How does a small helical protein grip a surface that mixes greasy side chains with charges and hydroxyl groups? It has to cover the hydrocarbon while leaving the polar groups with partners or water. The surface here belongs to an (Fe-S)-binding protein from Terrisporobacter sp., and the binder is a 63-residue minibinder. Nothing below comes from a binding experiment: every structure and outcome is computed.

Target sequence: MFLKSIELTFMQPSISQTNNIRIRGEFTTSIEGLFPYLNTYLKDGIYNKEASTLTFVYNSKIINLQKDEVIVSKISSKVDAIETLEYIKYIINDCYDKKSEITPNYNSKNLISAVDIYEYLPKINCGKCGVTTCLAFADKLMKGQFNPNRCVHLYEVSNKDNKEEVENMVLALGYYL

Starting binder: NKKIKKEIKEIIKILDYIREFLISLYQKYKKEGDPDSYFVQQALLVLIMIVQEIYDFFAKLLQ

In silico complex, binder last:
């Protein structure tokens, strides 16, 4: 078995009953060499070759694969976390076992546009982030040039859900928070 | 000059309407998911960002 286990190393505390918990799981083996094969295996994934990350969606959860760990967003409970990590382990091992049947794709694949990010921004065009409009800010985020925290309004408590969506898209593009 | 600045503000209003219309059209096609609309979706993204650059040019003239 290529990937023997995924150890849950972080689980975001939940104060309310929401399906918006982020977790981290550490791999027993690096999966970096498998990314070109996963890029073919997962039809709707986002592959950032330079950052060595691949993101896909499963059961409404956002799964961000890195070389030594996975970050999963929109987890609902610890049971959900454990089941999701077991699914991720299965997918990685199934891809590995079928490696000889898979034509690897070494090209980056991006399915997130600036307009997709813009949907969740405050859209007040205040300019506090350093660009004139929220769409220009979304473009900077899509290109990895700005951190989401430049938008002070996005980080207000009333915008918690939108903040999580923007952070998830930035992670999916292969950029850090 | 007040007259010039007033005209620039009117241009910005027009660009803002065009940009939001193009965004709404892109979002409609993307939500509908028709594979035949993929090229139009990509063309709309290019056009939206061009309009944003023109908007930024005129916005800087008011500074």
């Amino acid at each position: 078995m290529f990937l023997k286990s995924i150890e849950l190393t972080f689980m975001q505390p939940s104060i309310s009953q929401t399906n918006n918990i982020r977790i981290r799981g550490e791999f027993t083996t690096s999966i970096e060499g498998l990314f070109p094969y996963l890029n073919t295996y997962l039809k709707d994934g986002i592959y950032n070759k330079e950052a060595s990350t691949l993101t896909f969606v499963y059961n409404s959860k956002i799964i961000n694969l890195q070389k030594d760990e996975v970050i999963v967003s929109k987890i609902s409970s610890k049971v959900d976390a454990i089941e999701t990590l077991e699914y991720i382990k299965y997918i990685i091992n199934d891809c590995y076992d079928k490696k000889s049947e898979i034509t690897p794709n070494y090209n980056s694949k991006n399915l997130i546009s600036a307009v997709d990010i813009y949907e969740y921004l405050p859209k007040i065009n205040c300019g506090k982030c350093g660009v004139t409009t929220c769409l220009a800010f979304a473009d900077k985020l899509m290109k990895g040039q700005f951190n989401p925290n430049r938008c002070v309004h996005l980080y207000e408590v009333s915008n918690k859900d939108n903040k999580e969506e923007v952070e998830n898209m930035v992670l999916a593009l292969g950029y850090y928070l | 000059n007040k007259k010039i600045k007033k005209e620039i503000k009117e241009i910005i209003k027009i660009l803002d309407y065009i940009r939001e219309f193009l965004i709404s059209l892109y979002q409609k096609y993307k939500k509908e998911g028709d594979p035949d609309s993929y090229f139009v979706q990509q063309a709309l993204l290019v056009l939206i960002m061009i309009v944003q650059e023109i908007y930024d040019f005129f916005a800087k003239l008011l500074q």

The target offers helical V115, D116, Y118, E119, L135 and D139, with S113, N125, T132 and T133 in loops. Throughout, residues numbered above 100 are the target's and the rest are the binder's. Each mutant is made from, and compared with, the incumbent, the best design so far.

Y26, on the binder's first helix, hydrogen-bonds to S113 and rests against V115. Is Y26N bad news for predicted binding?

Result: Yes, it is bad news. The model cannot place this mutant reliably. Asparagine can form hydrogen bonds, but it probably lacks the reach and the broad face to serve both target residues.

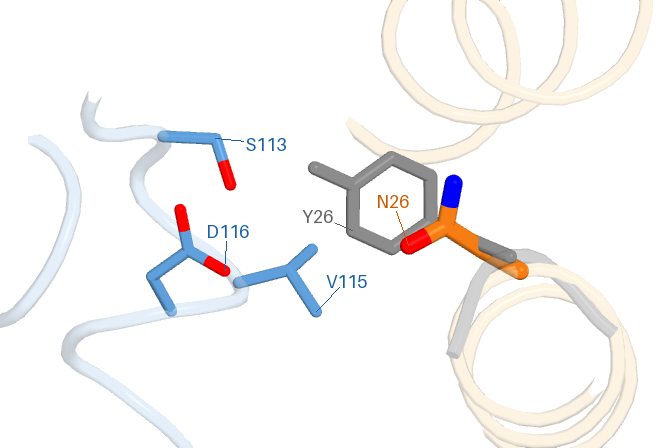
Y26N beside target S113, V115 and D116, with the old side chain gray, the new one orange and target residues blue. Each close-up shows one of several predicted models, with close polar atoms joined by dashes; the text goes by what most predictions agree on, which may be fewer bonds.

E20, on the same helix, hydrogen-bonds to Y118. Would E20D be expected to bind better or worse than the incumbent?

Result: Neither; about the same, and the incumbent stays. The shorter D20 has no lasting partner, and I23 loses its contact with V115. The bond to Y118 appears to contribute little at this stage.

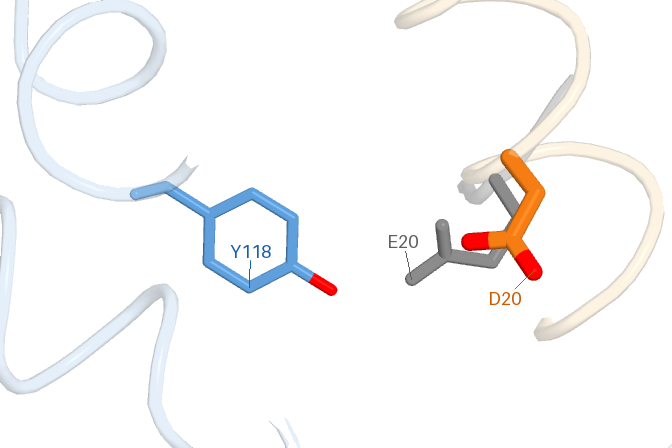
E20D and target Y118.

On the second helix, L45 lies against S113 and V115, M49 against L135 and D139, and Y55 against T133. Should L45F/M49I/Y55W bind worse in the model?

Result: Yes, far worse, with no dependable arrangement of the complex. Larger rings at 45 and 55 and a branch near the backbone at 49 could each disturb the fit, and their effects cannot be separated.

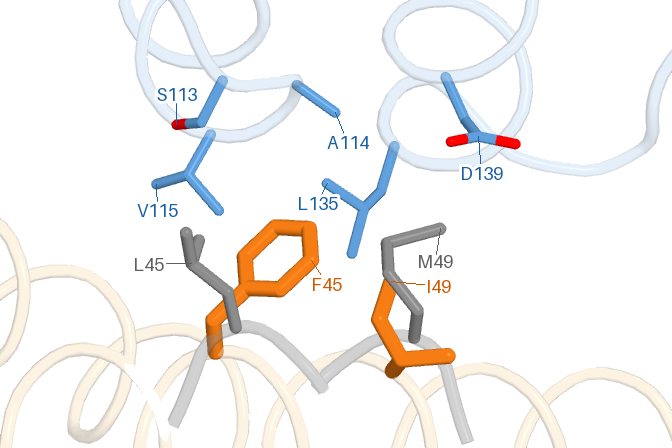
L45F and M49I with target S113, A114, V115, L135 and D139.

Y55L replaces only the ring that meets T133. What is the computed verdict?

Result: Detrimental. L55 makes no persistent contact, and I23 slips off V115. Hydrophobic character alone seems insufficient here; leucine probably cannot present a surface to the loop as the longer, flat tyrosine does.

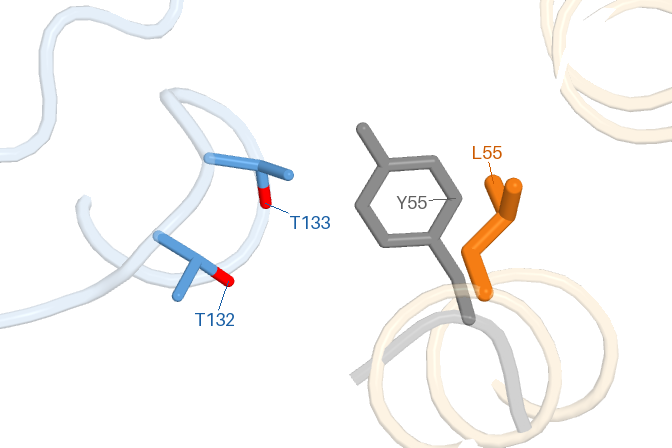
Y55L near target T132 and T133.

Y26H puts a smaller aromatic ring in place of the one that engages S113 and V115. Does it make a weaker predicted binder?

Result: Yes, a weaker one. H26 only grazes V115, and the bond to S113 is gone. Aromaticity is apparently not enough without tyrosine's size and the hydroxyl at its tip.

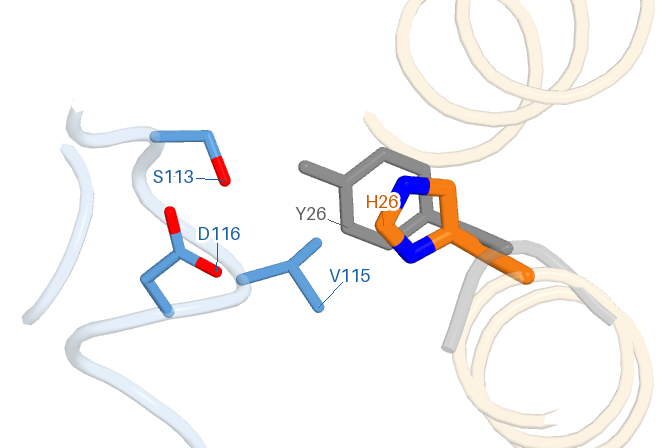
Y26H with target S113, V115 and D116.

I48 sits against V115, M49 against L135 and D139, and Y55 against T133. Is I48M/M49L/Y55S bad news for modelled binding?

Result: Yes, very bad news. No trustworthy binding mode emerges. Two hydrophobic side chains change shape while a ring disappears, so the loss may be shared among them.

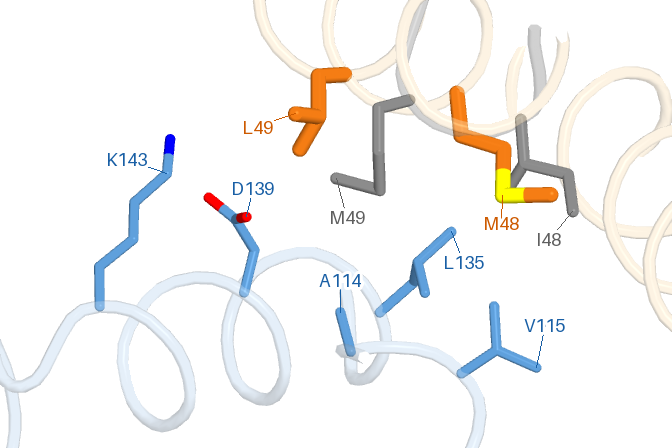
M49L and I48M among target A114, V115, L135, D139 and K143.

K30 forms a salt bridge with D116, Q52 hydrogen-bonds to T133 while touching it and L135, and D56 hydrogen-bonds to T132. Would K30L/Q52I/D56Y be predicted to bind better or worse?

Result: Much worse, and its placement on the target is uncertain. Leucine cannot pair with a charge, and isoleucine's side chain cannot hydrogen-bond. Stranded polar groups are a plausible cause, though no single substitution can be blamed.

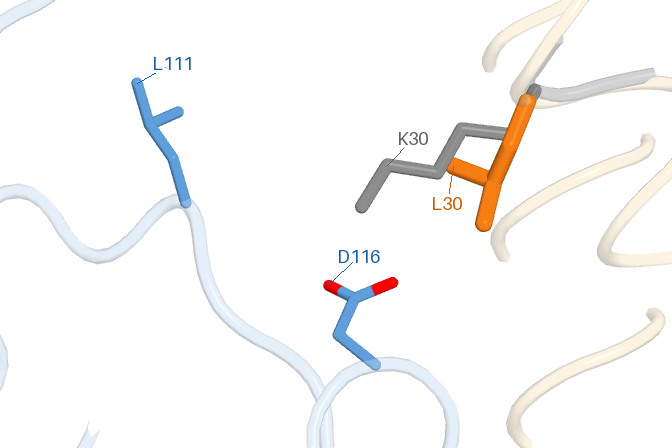
K30L, laid onto the earlier design's pose, with target L111 and D116.

E20 bonds to Y118, I23 contacts V115 and Y118, and Y26 engages S113 and V115. In deciding what to keep, should we expect E20Q/I23V/Y26S to bind worse?

Result: Yes, far worse, and the model finds no convincing complex. Y26S is a natural suspect, since other small replacements there also suffer, but this mutant does not isolate it.

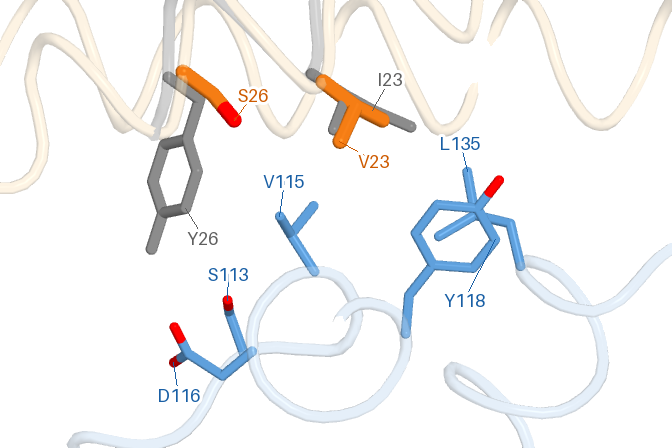
I23V and Y26S with target S113, V115, D116, Y118 and L135.

D56 hydrogen-bonds to T132, and D56E lengthens it by a methylene while keeping the charge. What is the predicted verdict?

Result: Beneficial, and D56E joins the incumbent. E56 lightly brushes T132, T133 and A136 without the old hydrogen bond, while Q52 stops packing against T133. These contacts do not explain the gain.

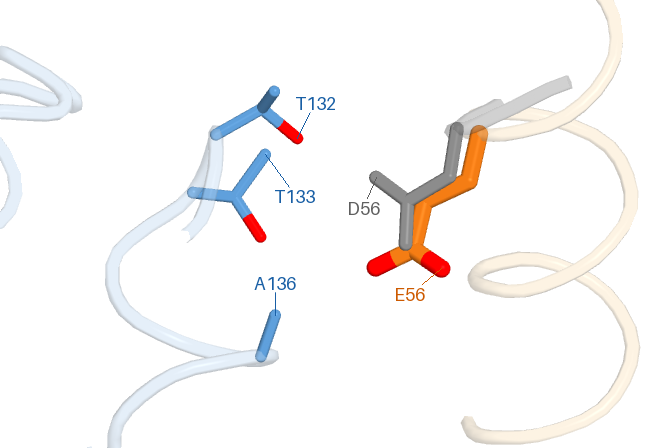
D56E beside target T132, T133 and A136.

In the new incumbent, Y55 still leans on T133. Does Y55N weaken computed binding?

Result: Yes, it weakens it. N55 holds on to nothing consistently. A small polar side chain fails much as leucine does, which suggests that size and shape matter more here than polarity alone.

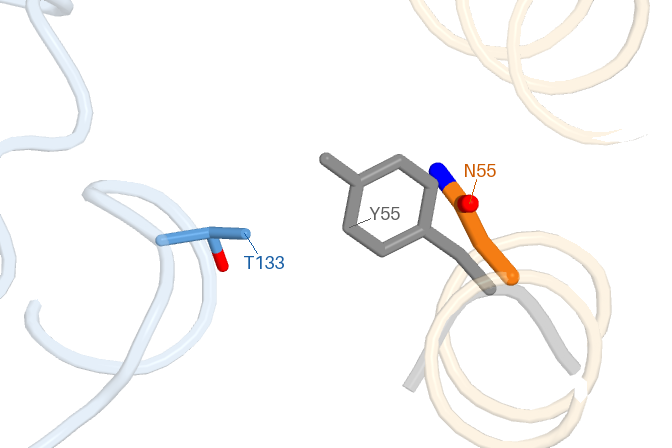
Y55N and target T133.

I48 lies against V115, and I48M swaps its branched side chain for an unbranched one. Is that bad news for predicted binding?

Result: Yes, and severely so. The complex can no longer be modelled with confidence. Both residues are hydrophobic, so the compact shape of isoleucine probably matters, either against V115 or in holding the binder's helices together. This substitution alone could account for the loss in I48M/M49L/Y55S.

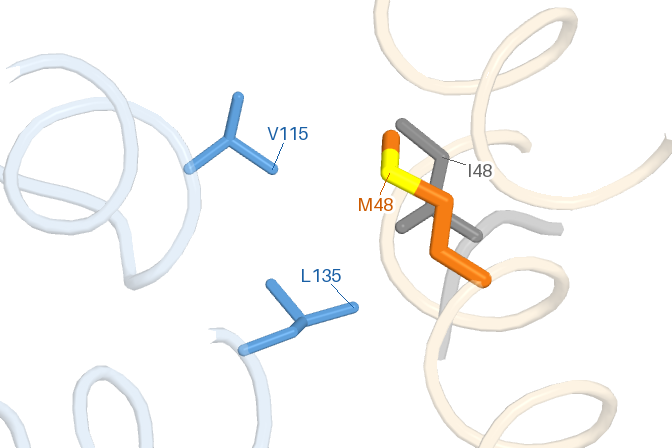
I48M with target V115 and L135.

R19 touches L135, L45 meets S113 and V115, and M49 now contacts only D139. Would R19G/L45I/M49Q bind better or worse in the model?

Result: Far worse, with no reliable docking. Glycine removes a side chain and tends to loosen a helix, isoleucine shifts a branch point, and glutamine adds polarity near L135. Any of these may contribute.

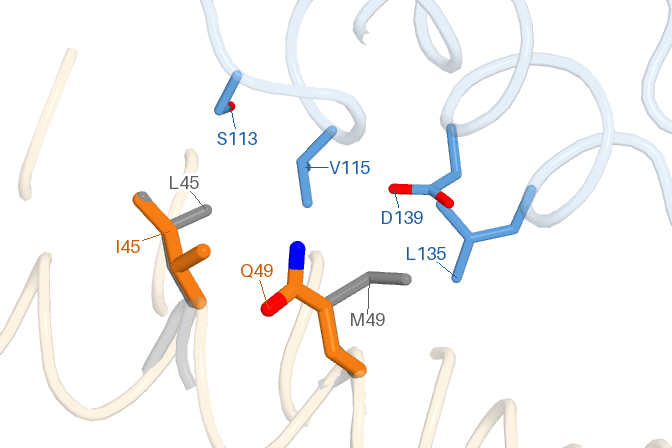
L45I and M49Q with target S113, V115, L135 and D139.

In this incumbent, Y26 hydrogen-bonds to D116 as well as S113, and still covers V115. Should Y26I be expected to bind worse?

Result: Yes, much worse. I26 makes only glancing contact with V115 and cannot supply the hydrogen bonds. A purely greasy side chain apparently cannot stand in for a ring with a polar tip.

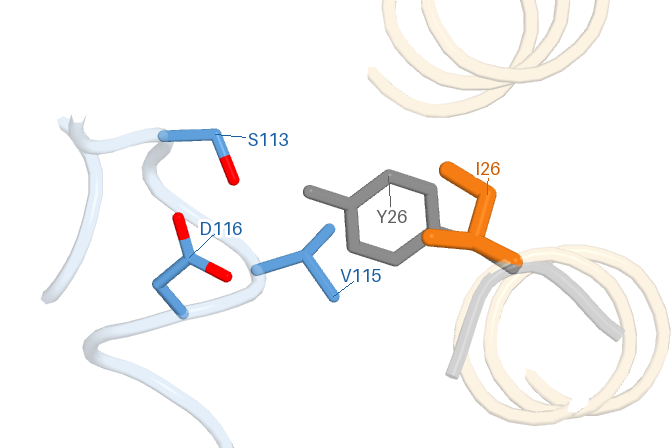
Y26I near target S113, V115 and D116.

R19 rests on L135, E20 bonds to Y118, and Y55 lies against T133. What is the modelled verdict on R19N/E20R/Y55F?

Result: Detrimental. N19 scarcely reaches L135 and R20 finds no regular partner, whereas F55 preserves the contact with T133. That points toward the first helix, although the missing hydroxyl at 55 could also matter.

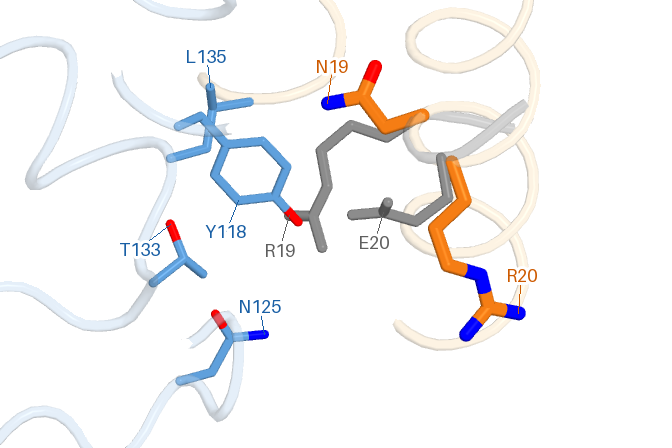
R19N and E20R with target Y118, N125, T133 and L135.

Q27 now only skims V115 and E119. Does Q27A make the binder weaker in the prediction?

Result: Yes, weaker. A27 has no sustained contact with the target. Alanine suits a helix well, so the likelier cost is the loss of even light coverage over these target residues.

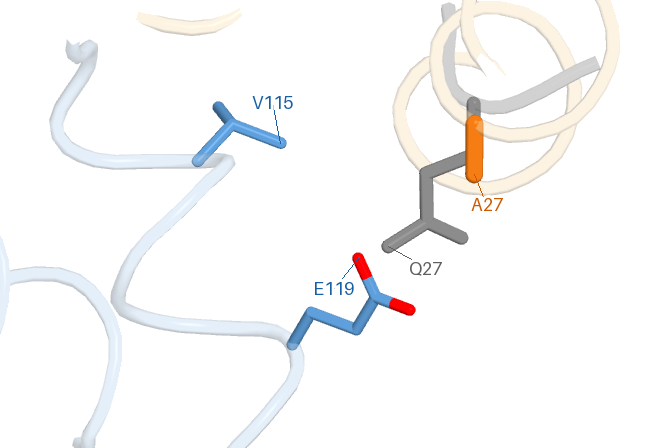
Q27A with target V115 and E119.

M49 contacts D139, and M49F replaces its flexible chain with a ring. Is that bad news for expected binding?

Result: No, it is good news, and M49F is carried forward alongside D56E. F49 lies against A114 and L135 as well as D139. The broad, rigid ring probably fills hydrophobic space that methionine leaves partly open.

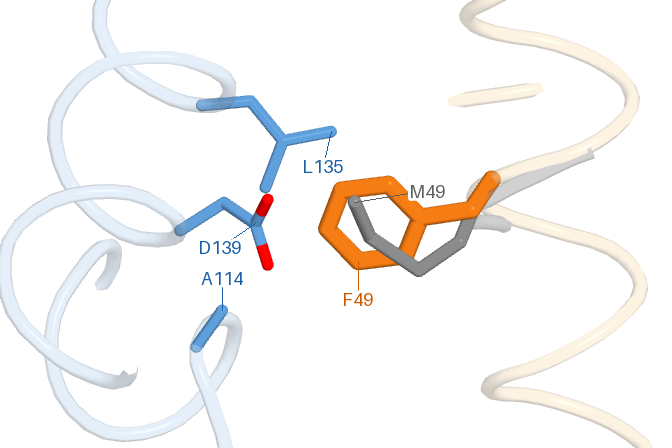
M49F among target A114, L135 and D139.

I23 contacts V115 and Y118, Q27 skims V115 and E119, and Q52 bonds to T133 while touching L135. Would I23V/Q27F/Q52D be predicted to bind better or worse?

Result: Better, and all three substitutions enter the incumbent. V23 retains its partners, F27 spreads over V115, D116 and E119, and D52 keeps the hydrogen bond while fitting against both T133 and L135. Elsewhere, R19 leaves L135 to hydrogen-bond with Y118, Y55 bonds to N125, and E56 bonds to T132. The binder may be seating more closely overall, but the credit cannot be divided among the substitutions.

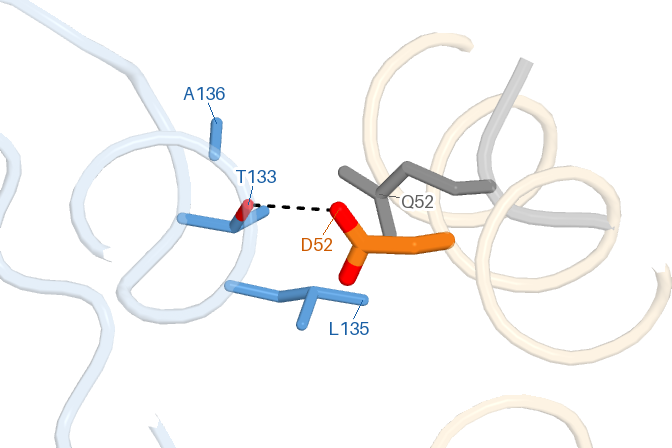
Q52D with target T133, L135 and A136.

Y26 continues to bond to S113 and D116 and to cover V115. Should Y26E bind worse according to the model?

Result: Yes, far worse, leaving no credible pose, so the incumbent stands. Glutamate gives up the ring and would bring a negative charge near D116. Repulsion may therefore compound the loss of fit inferred for the other replacements.

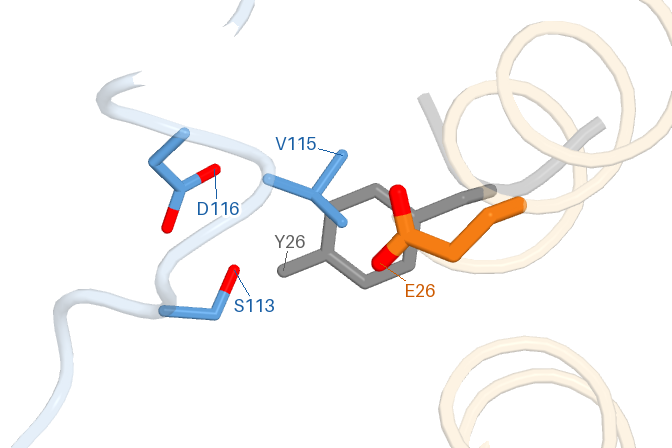
Y26E beside target S113, V115 and D116.

The best design overall is I23V/Q27F/M49F/Q52D/D56E. It is predicted to bind far better than the starting binder, and its interface is modelled with confidence.

Final binder: NKKIKKEIKEIIKILDYIREFLVSLYFKYKKEGDPDSYFVQQALLVLIFIVDEIYEFFAKLLQ

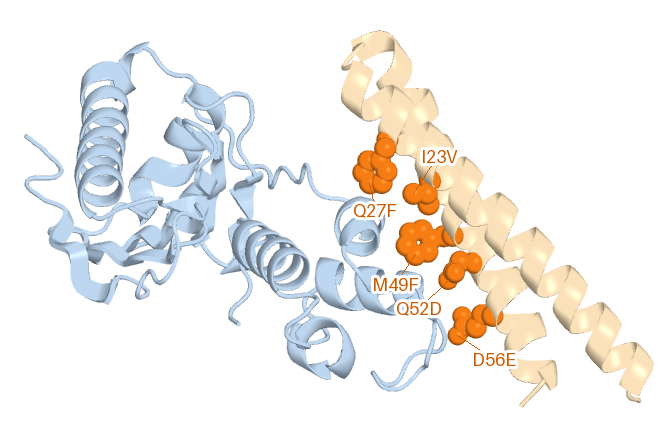
The whole final complex, with the target pale blue, the binder pale orange and the side chains that differ from the start as orange spheres.

What does this target want from a binder? The predictions favor a closely fitted hydrophobic cover for V115, supplied by binder positions 23, 26, 27, 45 and 48. The clearest preferences are tyrosine at 26, whose ring covers V115 while it bonds to S113 and D116, and isoleucine rather than methionine at 48. Phenylalanine is favored at 49, against A114 and L135. Valine at 23 and phenylalanine at 27 are supported only as a set with D52, and L45 is never varied alone.

Around that core, the predictions favor polar partners: K30 for D116, D52 for T133, E56 for T132, and tyrosine at 55 for N125 and T133. R19 and E20 both meet Y118, though shortening E20 is about neutral in the starting design. The changes to avoid are replacing Y26 with a smaller, aliphatic or acidic residue, putting methionine at 48, giving up the ring at 55, and trimming 27 to alanine. Exchanging the polar partners at 30, 52 and 56 for hydrophobic residues all at once is also strongly disfavored.